Substitutions in an antibody Fv against a phage protein

A phenylalanine sits in a loop of this phage protein, just after two aspartates, offering an antibody an aromatic ring beside negative charge. Structures and outcomes here were computed, not measured, so each effect on binding is a prediction from a modelled interface.

Target sequence: MKKNYRTAYNQLKKLGVTVYEDDDGFRISGEDNYPEVWADYYCEFGGTVLDDFGVNHKINDILEKQGLFAEWENTGVLGVAEL

Starting heavy (HC) and light (LC) variable domains: VH: QVQLQESGPGLVKPSETLSLTCTVSGGSSDISYKIWGWIRQPPGKGLEWIGSILQGEITYYNPSLKSRVTISVDTSKNQFSLKMNSMTAADTAVYYCARLHKMYSSSGSGGLNLLAAYWGQGTLVTVSS VL: QSALTQPPSVSGAPGQRVAISCTGSSANIGAGNYVHWYQQLPRTAPKLLIYGDDKRASGVPDRFSGSQSGTSASLVITGLQPEDEADYFCQSYDSSLNAQVFGTGTKVTVL

The predicted pose of the binder on its target:
């Protein structure tokens, strides 16, 4: 996993975000939204802590500082990519 | 690598509706989970954002165009589309489809900042009688 | 009137440094909204060059760099090459217009 992905992964894990390593990076759970609402595709919880895509602003901030983006792969899995 | 291709008529009569389609290939997942957009460029001029569609349903349109614009997704064909009503000569432009990504600043007071990561090659649409 | 203003053209000899300004306002760049830059080679579609103010897209040479300060942004090309001759556009979000906005565009000419 590249340095920028590792940095973001570690910061998210430290916050208590459920993250899963894979060969090239990691994914974020879109289903583990208790007690903190982190990623909710349907925007059912969280009020103003989520952006219009169902992603917590803290996640967006951590990823964007590393040049990374959150992107849904399905309703339960939030992917992480770079450009 | 994601590839985008615009298709549709190159000529539209004034007052009629433009209908363009973007075919997406080379991607690994359902296009309804991604962010797609349309951008245009009048010949010899700058770029103008038309609108975007996210998660297959949520649309954000340029307010100057929103009364005339509809963007939609057809997941069964890996396509998304632009309809623009009431075309005039001022709408003559190269039309690009794009795959977008979002960015927010933690201190930002605005809304959704979108960047166009991948662009189609563009299609010229001329509005002429 | 465009929300983001760029000089119409800049020029430089091969190996020189050129800078392209992108002047915005408190409603866009000054609100903390990121700036992205696109390169458009003649008769081609634009291509993402710089995103998030200062991040180079994949495959972009390190002679391209971006920065932001106050209500403005800048794209700098060092070691100018003939293939850098293109149009360059900045882009951000404008809160007062509720729209993604592009700069007016800058033609870079390599002498």

Numbering is sequential along each chain. The HC loops surrounded that ring, target Phe53, and reached the strand running from Phe69 to Asn74, while the LC met target Gly67 and Leu83. Each variant was built on, and compared with, the best so far, the working design.

1. HC Q55Y replaced a CDR-H2 glutamine that lay against target Tyr41 and Phe53. Of the two, the working design was the better predicted binder. The tyrosine kept Phe53 but traded Tyr41 for Trp72, suggesting that the larger ring fitted this spot less well.

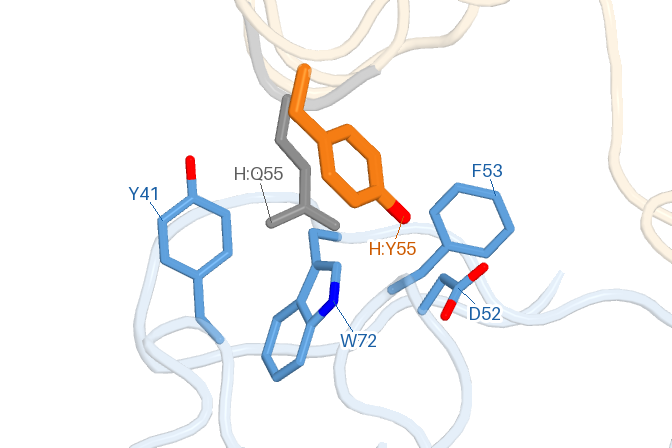
HC Q55Y beside target Tyr41, Phe53 and Trp72, with the old side chain gray, the new one orange and target residues blue. In every panel, a dashed line is a polar contact in that particular model; the text counts only contacts that most of the models share.

2. HC I35V/L54R changed aliphatic residues in CDR-H1 and CDR-H2, both resting on target Phe53. The predicted interaction was undisturbed. Both replacements still touched the ring, and HC Arg54 hydrogen-bonded to the target Asp52 backbone. HC Tyr60 lost its own bond to Asp52, so gains and losses may have cancelled.

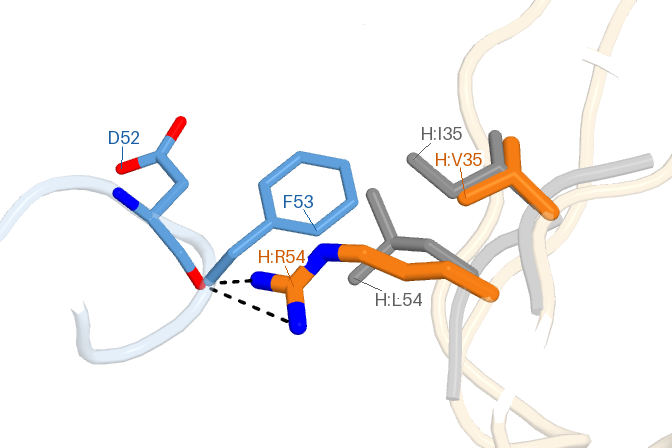
HC I35V/L54R with target Asp52 and Phe53.

3. HC Y33L/LC A57Y altered a CDR-H1 tyrosine spread across target Tyr41 and Trp72 through Thr75, plus an alanine grazing target Leu83. One would expect this variant to bind far more weakly. No reliable pose emerged. Losing the broad aromatic contact is a plausible cause, though the LC substitution could also have contributed.

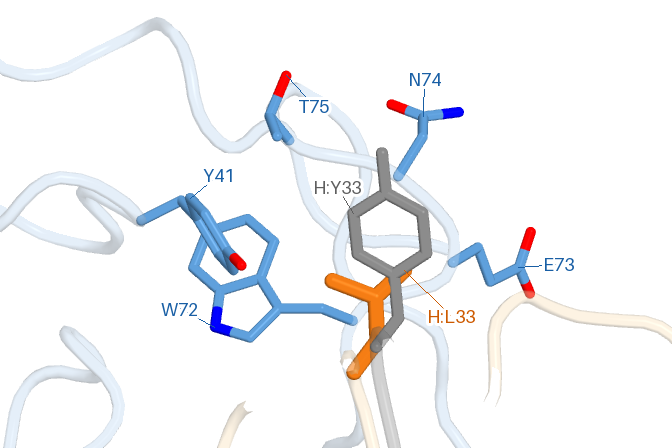
HC Y33L with target Tyr41 and Trp72 through Thr75.

4. HC S106R replaced a CDR-H3 serine that only brushed target Asp61. It was classed as strongly affinity-enhancing in the prediction and entered the working design. The arginine's backbone hydrogen-bonded to target Lys65, HC Tyr104 gained a hydrogen bond to target Asp51 and packing on Asn60, and LC Tyr34 met target Glu64. Arginine formed no salt bridge, so it perhaps helped by reseating the loop or complementing the acidic surface generally.

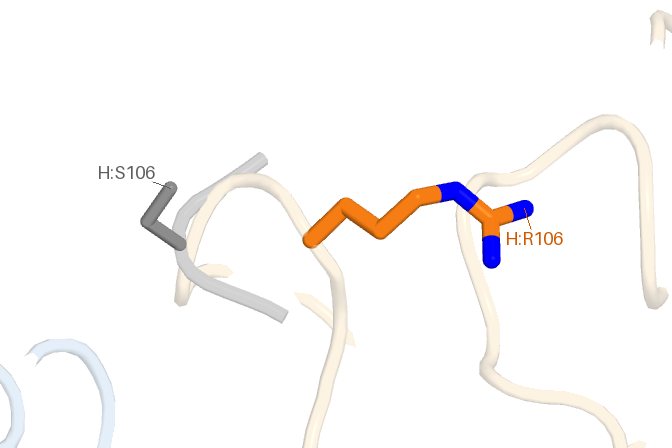
HC S106R, with the old binder laid onto the new pose and no target residue near enough to draw.

5. LC A57P changed the CDR-L2 alanine at the edge of target Leu83. Here the variant was the better predicted binder, and it was carried forward. Proline packed on Leu83, as did HC Tyr118, although the HC Arg106 backbone bond dropped out. The rigid, nonpolar ring probably made a snugger seat for the leucine.

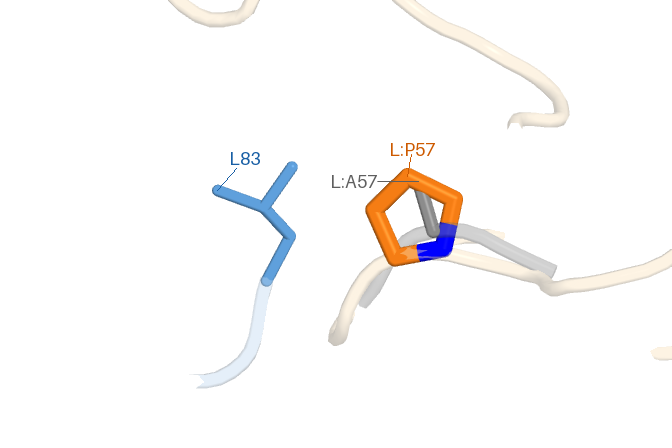
LC A57P beside target Leu83.

6. HC I58T/LC Y34F changed a CDR-H2 isoleucine against target Asp52 and a CDR-L1 tyrosine lightly touching target Glu64. Together they severely undermined the modelled interaction. Threonine made no consistent contact, while phenylalanine still skimmed Glu64. The lost hydroxyl might have mattered beside that carboxylate, but this pair could not separate the causes.

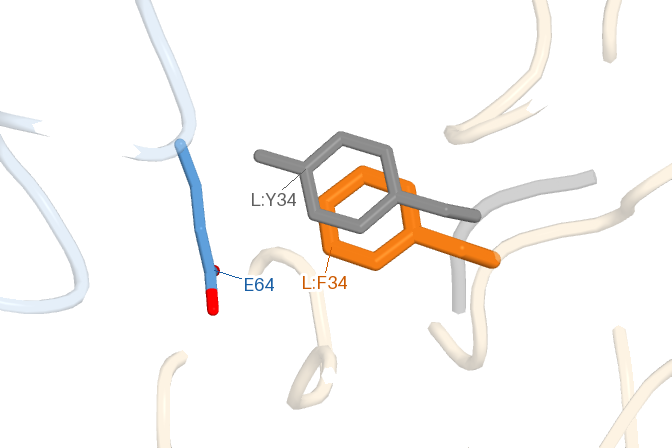
LC Y34F beside target Glu64.

7. LC Y51V replaced a framework tyrosine that hydrogen-bonded to the target Gly67 backbone and packed on Gly67, Phe69 and Leu83. Much weaker binding would be expected, and the complex could not be modelled with confidence. Valine has neither the reach to cover that patch nor a hydroxyl to bond with it.

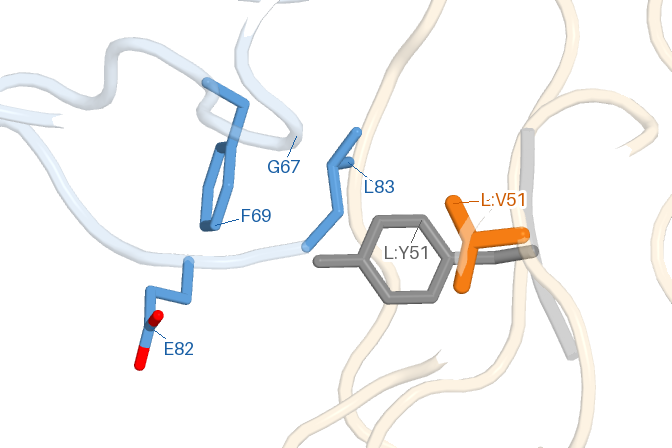
LC Y51V with target Gly67, Phe69 and Leu83.

8. HC Y104R replaced the CDR-H3 tyrosine that packed on target Asp51 and Asn60, hydrogen-bonded to Asp51, and bonded through its backbone to Glu64. The prediction was sharply affinity-reducing, with no dependable pose. Even among acidic residues, positive charge apparently could not stand in for a fitted ring and hydroxyl.

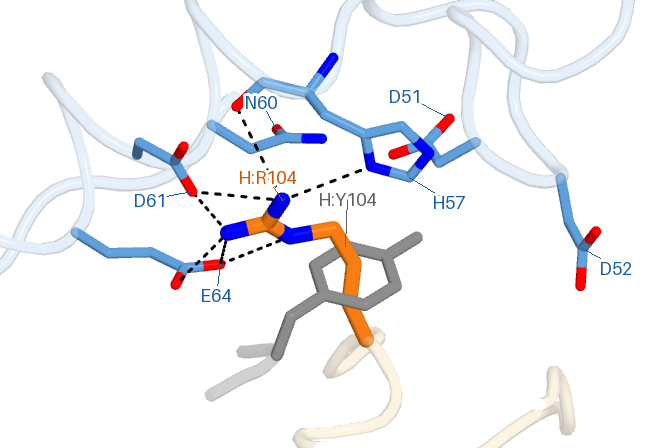
HC Y104R with target Asp51, Asn60 and Glu64.

9. HC Y118I changed a CDR-H3 tyrosine lying on target Leu83. Neither variant nor working design was the clearly better predicted binder. Isoleucine made no lasting contact, so this part of the packing around Leu83 seemed dispensable.

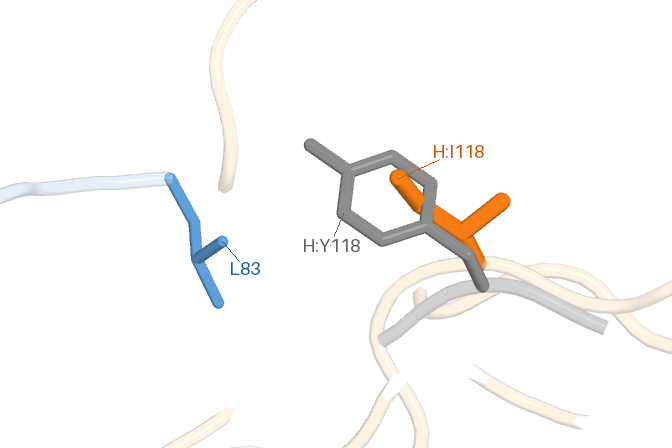
HC Y118I near target Leu83.

10. HC I58F put a ring in place of the isoleucine against target Asp52. The computed interaction was essentially unaffected. Phenylalanine only grazed the aspartate, which offers little nonpolar surface to reward a larger hydrophobic group.

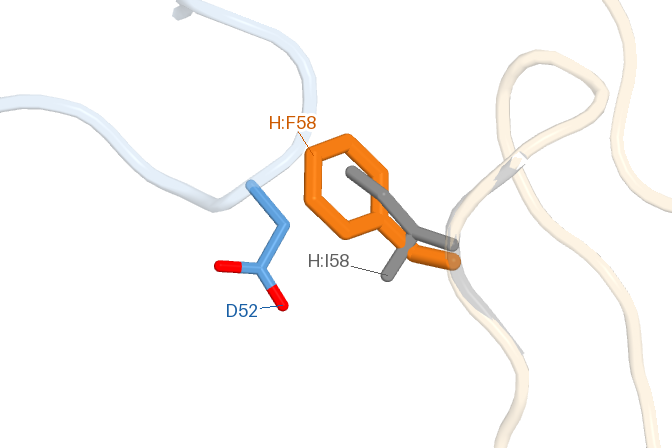
HC I58F near target Asp52.

11. HC I58K gave that same Asp52-facing position a positive charge. One would expect this variant to bind about as tightly as the working design. Lysine packed on target Asp52 and hydrogen-bonded to its backbone, but formed no salt bridge.

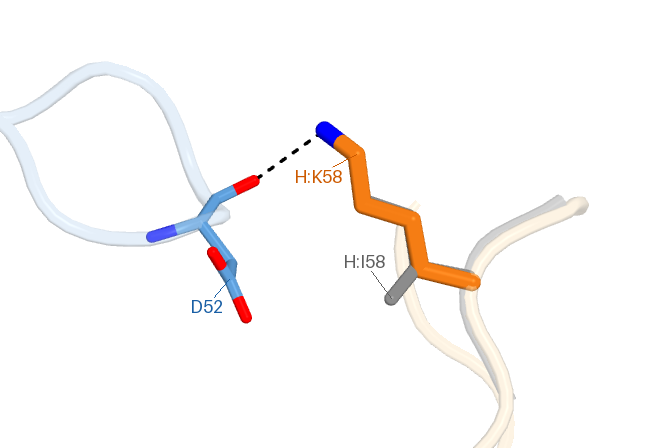
HC I58K beside target Asp52.

12. HC Q55L/LC Y34K replaced the glutamine on target Tyr41 and Phe53 and the tyrosine skimming target Glu64. The pair was predicted to reduce affinity greatly. Leucine kept only Phe53, and lysine hardly reached Glu64 despite its opposite charge. HC Leu54 and Ile58 also lost their contacts, suggesting that CDR-H2 had loosened.

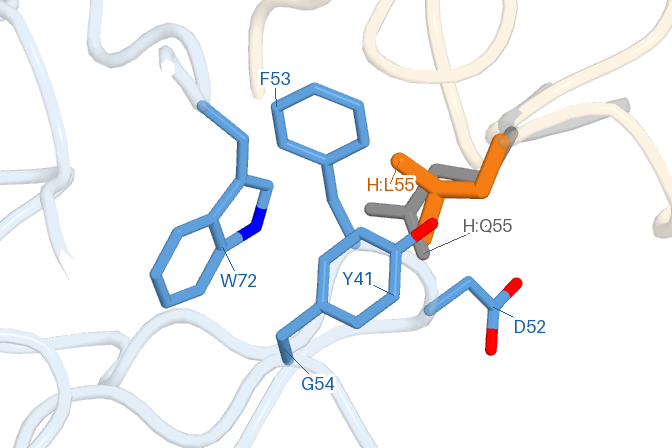
HC Q55L with target Tyr41, Phe53 and Trp72.

13. HC Q55L changed only the glutamine on target Tyr41 and Phe53. Neither this variant nor the working design had a predicted edge. Leucine, close to glutamine in size, kept both contacts. That pointed to LC Y34K, alone or through the combination, as the source of the preceding loss.

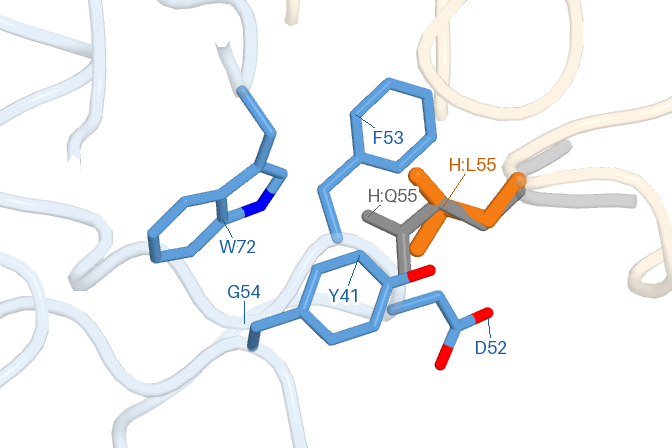
HC Q55L as a single substitution, with target Tyr41 and Phe53.

14. HC I35V/LC Y34S shortened the isoleucine on target Phe53 and the tyrosine near target Glu64. The modelled interaction was badly undermined, leaving no trustworthy pose. HC Val35 had been tolerated in variant 2, albeit in another background, so suspicion again fell on LC position 34. The tyrosine's slight contact did not explain such sensitivity.

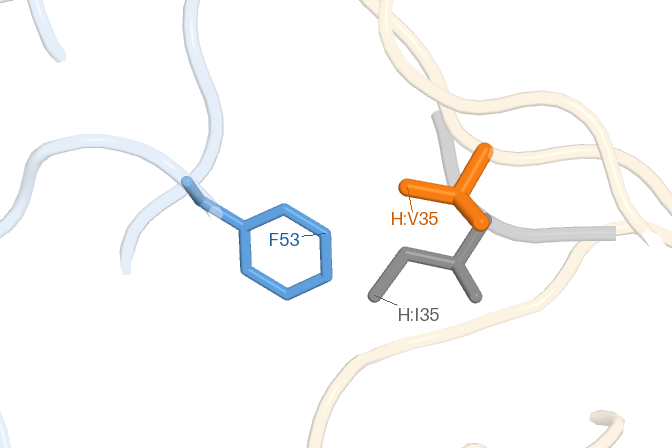
HC I35V beside target Phe53.

15. HC I58M exchanged the isoleucine against target Asp52 for a flexible, unbranched side chain. Binding would be expected to stay about the same. Methionine kept the contact, and HC Leu112 touched target Phe53. This position's tolerance made LC Y34F the likelier cause in variant 6, although threonine was never tested alone.

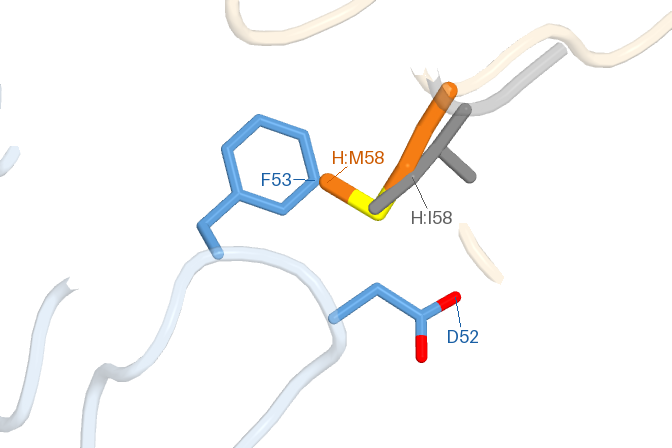
HC I58M with target Asp52 and Phe53.

16. HC S32V replaced a CDR-H1 serine in marginal contact with target Tyr41. It was affinity-neutral by prediction. Valine found no stable partner, as might be expected at the rim of the site.

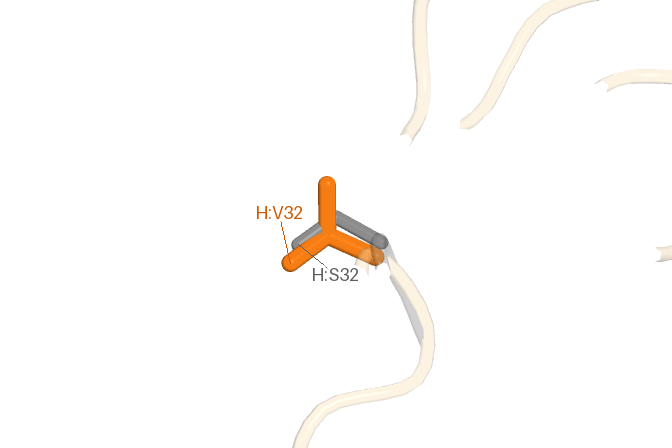
HC S32V, with no target residue near enough to draw.

17. HC L54W/H101F changed the leucine on target Phe53 and a CDR-H3 histidine on target Phe69 and Leu83. The variant was the better predicted binder and became the working design. Tryptophan spanned target Tyr41, Phe53 and Trp72, while phenylalanine kept the histidine's partners. HC Gln55 left Phe53 and hydrogen-bonded to Tyr41, and HC Tyr60 and Leu112 packed on Phe53. Both new rings suited their nonpolar surroundings, and either may have supplied the gain.

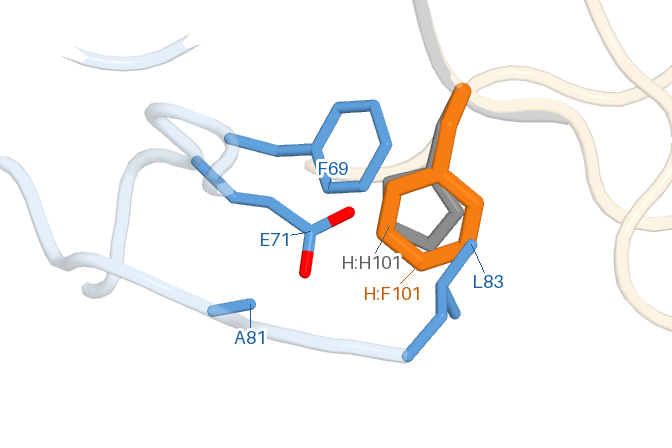
HC H101F with target Phe69, Glu71 and Leu83.

18. HC R99F replaced the CDR-H3 arginine salt-bridged to target Glu71. The predicted interaction was drastically weakened, and no convincing pose was found. Phenylalanine cannot pair with a carboxylate and probably left Glu71 short of a partner.

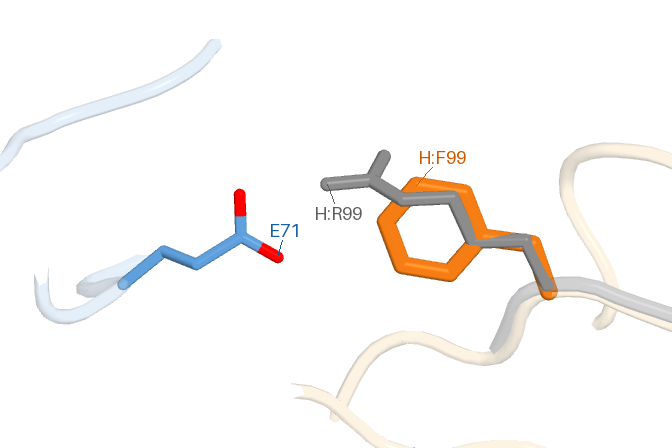
HC R99F near target Glu71, with the variant laid onto the earlier design's pose.

The best design overall was variant 17, carrying HC L54W/H101F/S106R and LC A57P. Its interface was confidently modelled, and it was predicted to bind far better than the starting antibody.

Final sequence: VH: QVQLQESGPGLVKPSETLSLTCTVSGGSSDISYKIWGWIRQPPGKGLEWIGSIWQGEITYYNPSLKSRVTISVDTSKNQFSLKMNSMTAADTAVYYCARLFKMYSRSGSGGLNLLAAYWGQGTLVTVSS VL: QSALTQPPSVSGAPGQRVAISCTGSSANIGAGNYVHWYQQLPRTAPKLLIYGDDKRPSGVPDRFSGSQSGTSASLVITGLQPEDEADYFCQSYDSSLNAQVFGTGTKVTVL

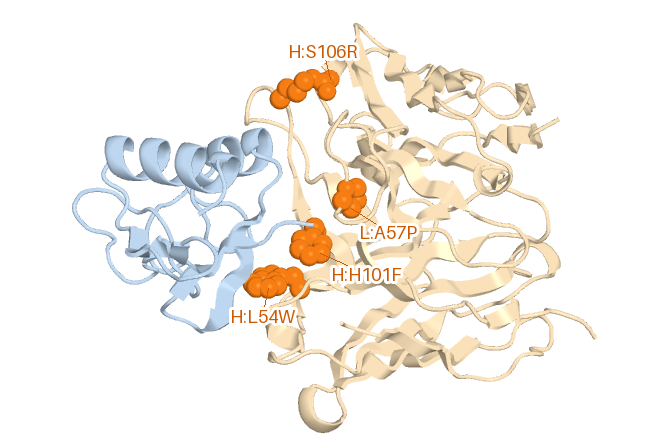
The final complex, with the target pale blue, the binder pale orange and side chains that differ from the start as orange spheres.

For this target, the predictions favor aromatic and nonpolar cover on two patches. Target Tyr41, Phe53 and Trp72 were served by HC Tyr33, Ile35 and Trp54. Target Phe69 and Leu83 were served by HC Phe101 and LC Tyr51, with a compact proline at LC 57 against the leucine. HC Trp54 and Phe101 were supported only as a pair.

The acidic residues favor specific partners: HC Arg99 for target Glu71, and HC Tyr104 for target Asp51, alongside the unvaried HC Lys102. Arginine was also favored at HC 106, whereas added positive charge brought nothing at HC 58 and was strongly disfavored at HC 104.

The predictions argue against removing HC Arg99, HC Tyr104 or LC Tyr51, or putting tyrosine at HC 55, where glutamine or leucine sufficed. HC Tyr33 and LC Tyr34 also look worth keeping, although both were changed only in paired substitutions. HC positions 32, 58 and 118 left room for variation but offered no predicted gain.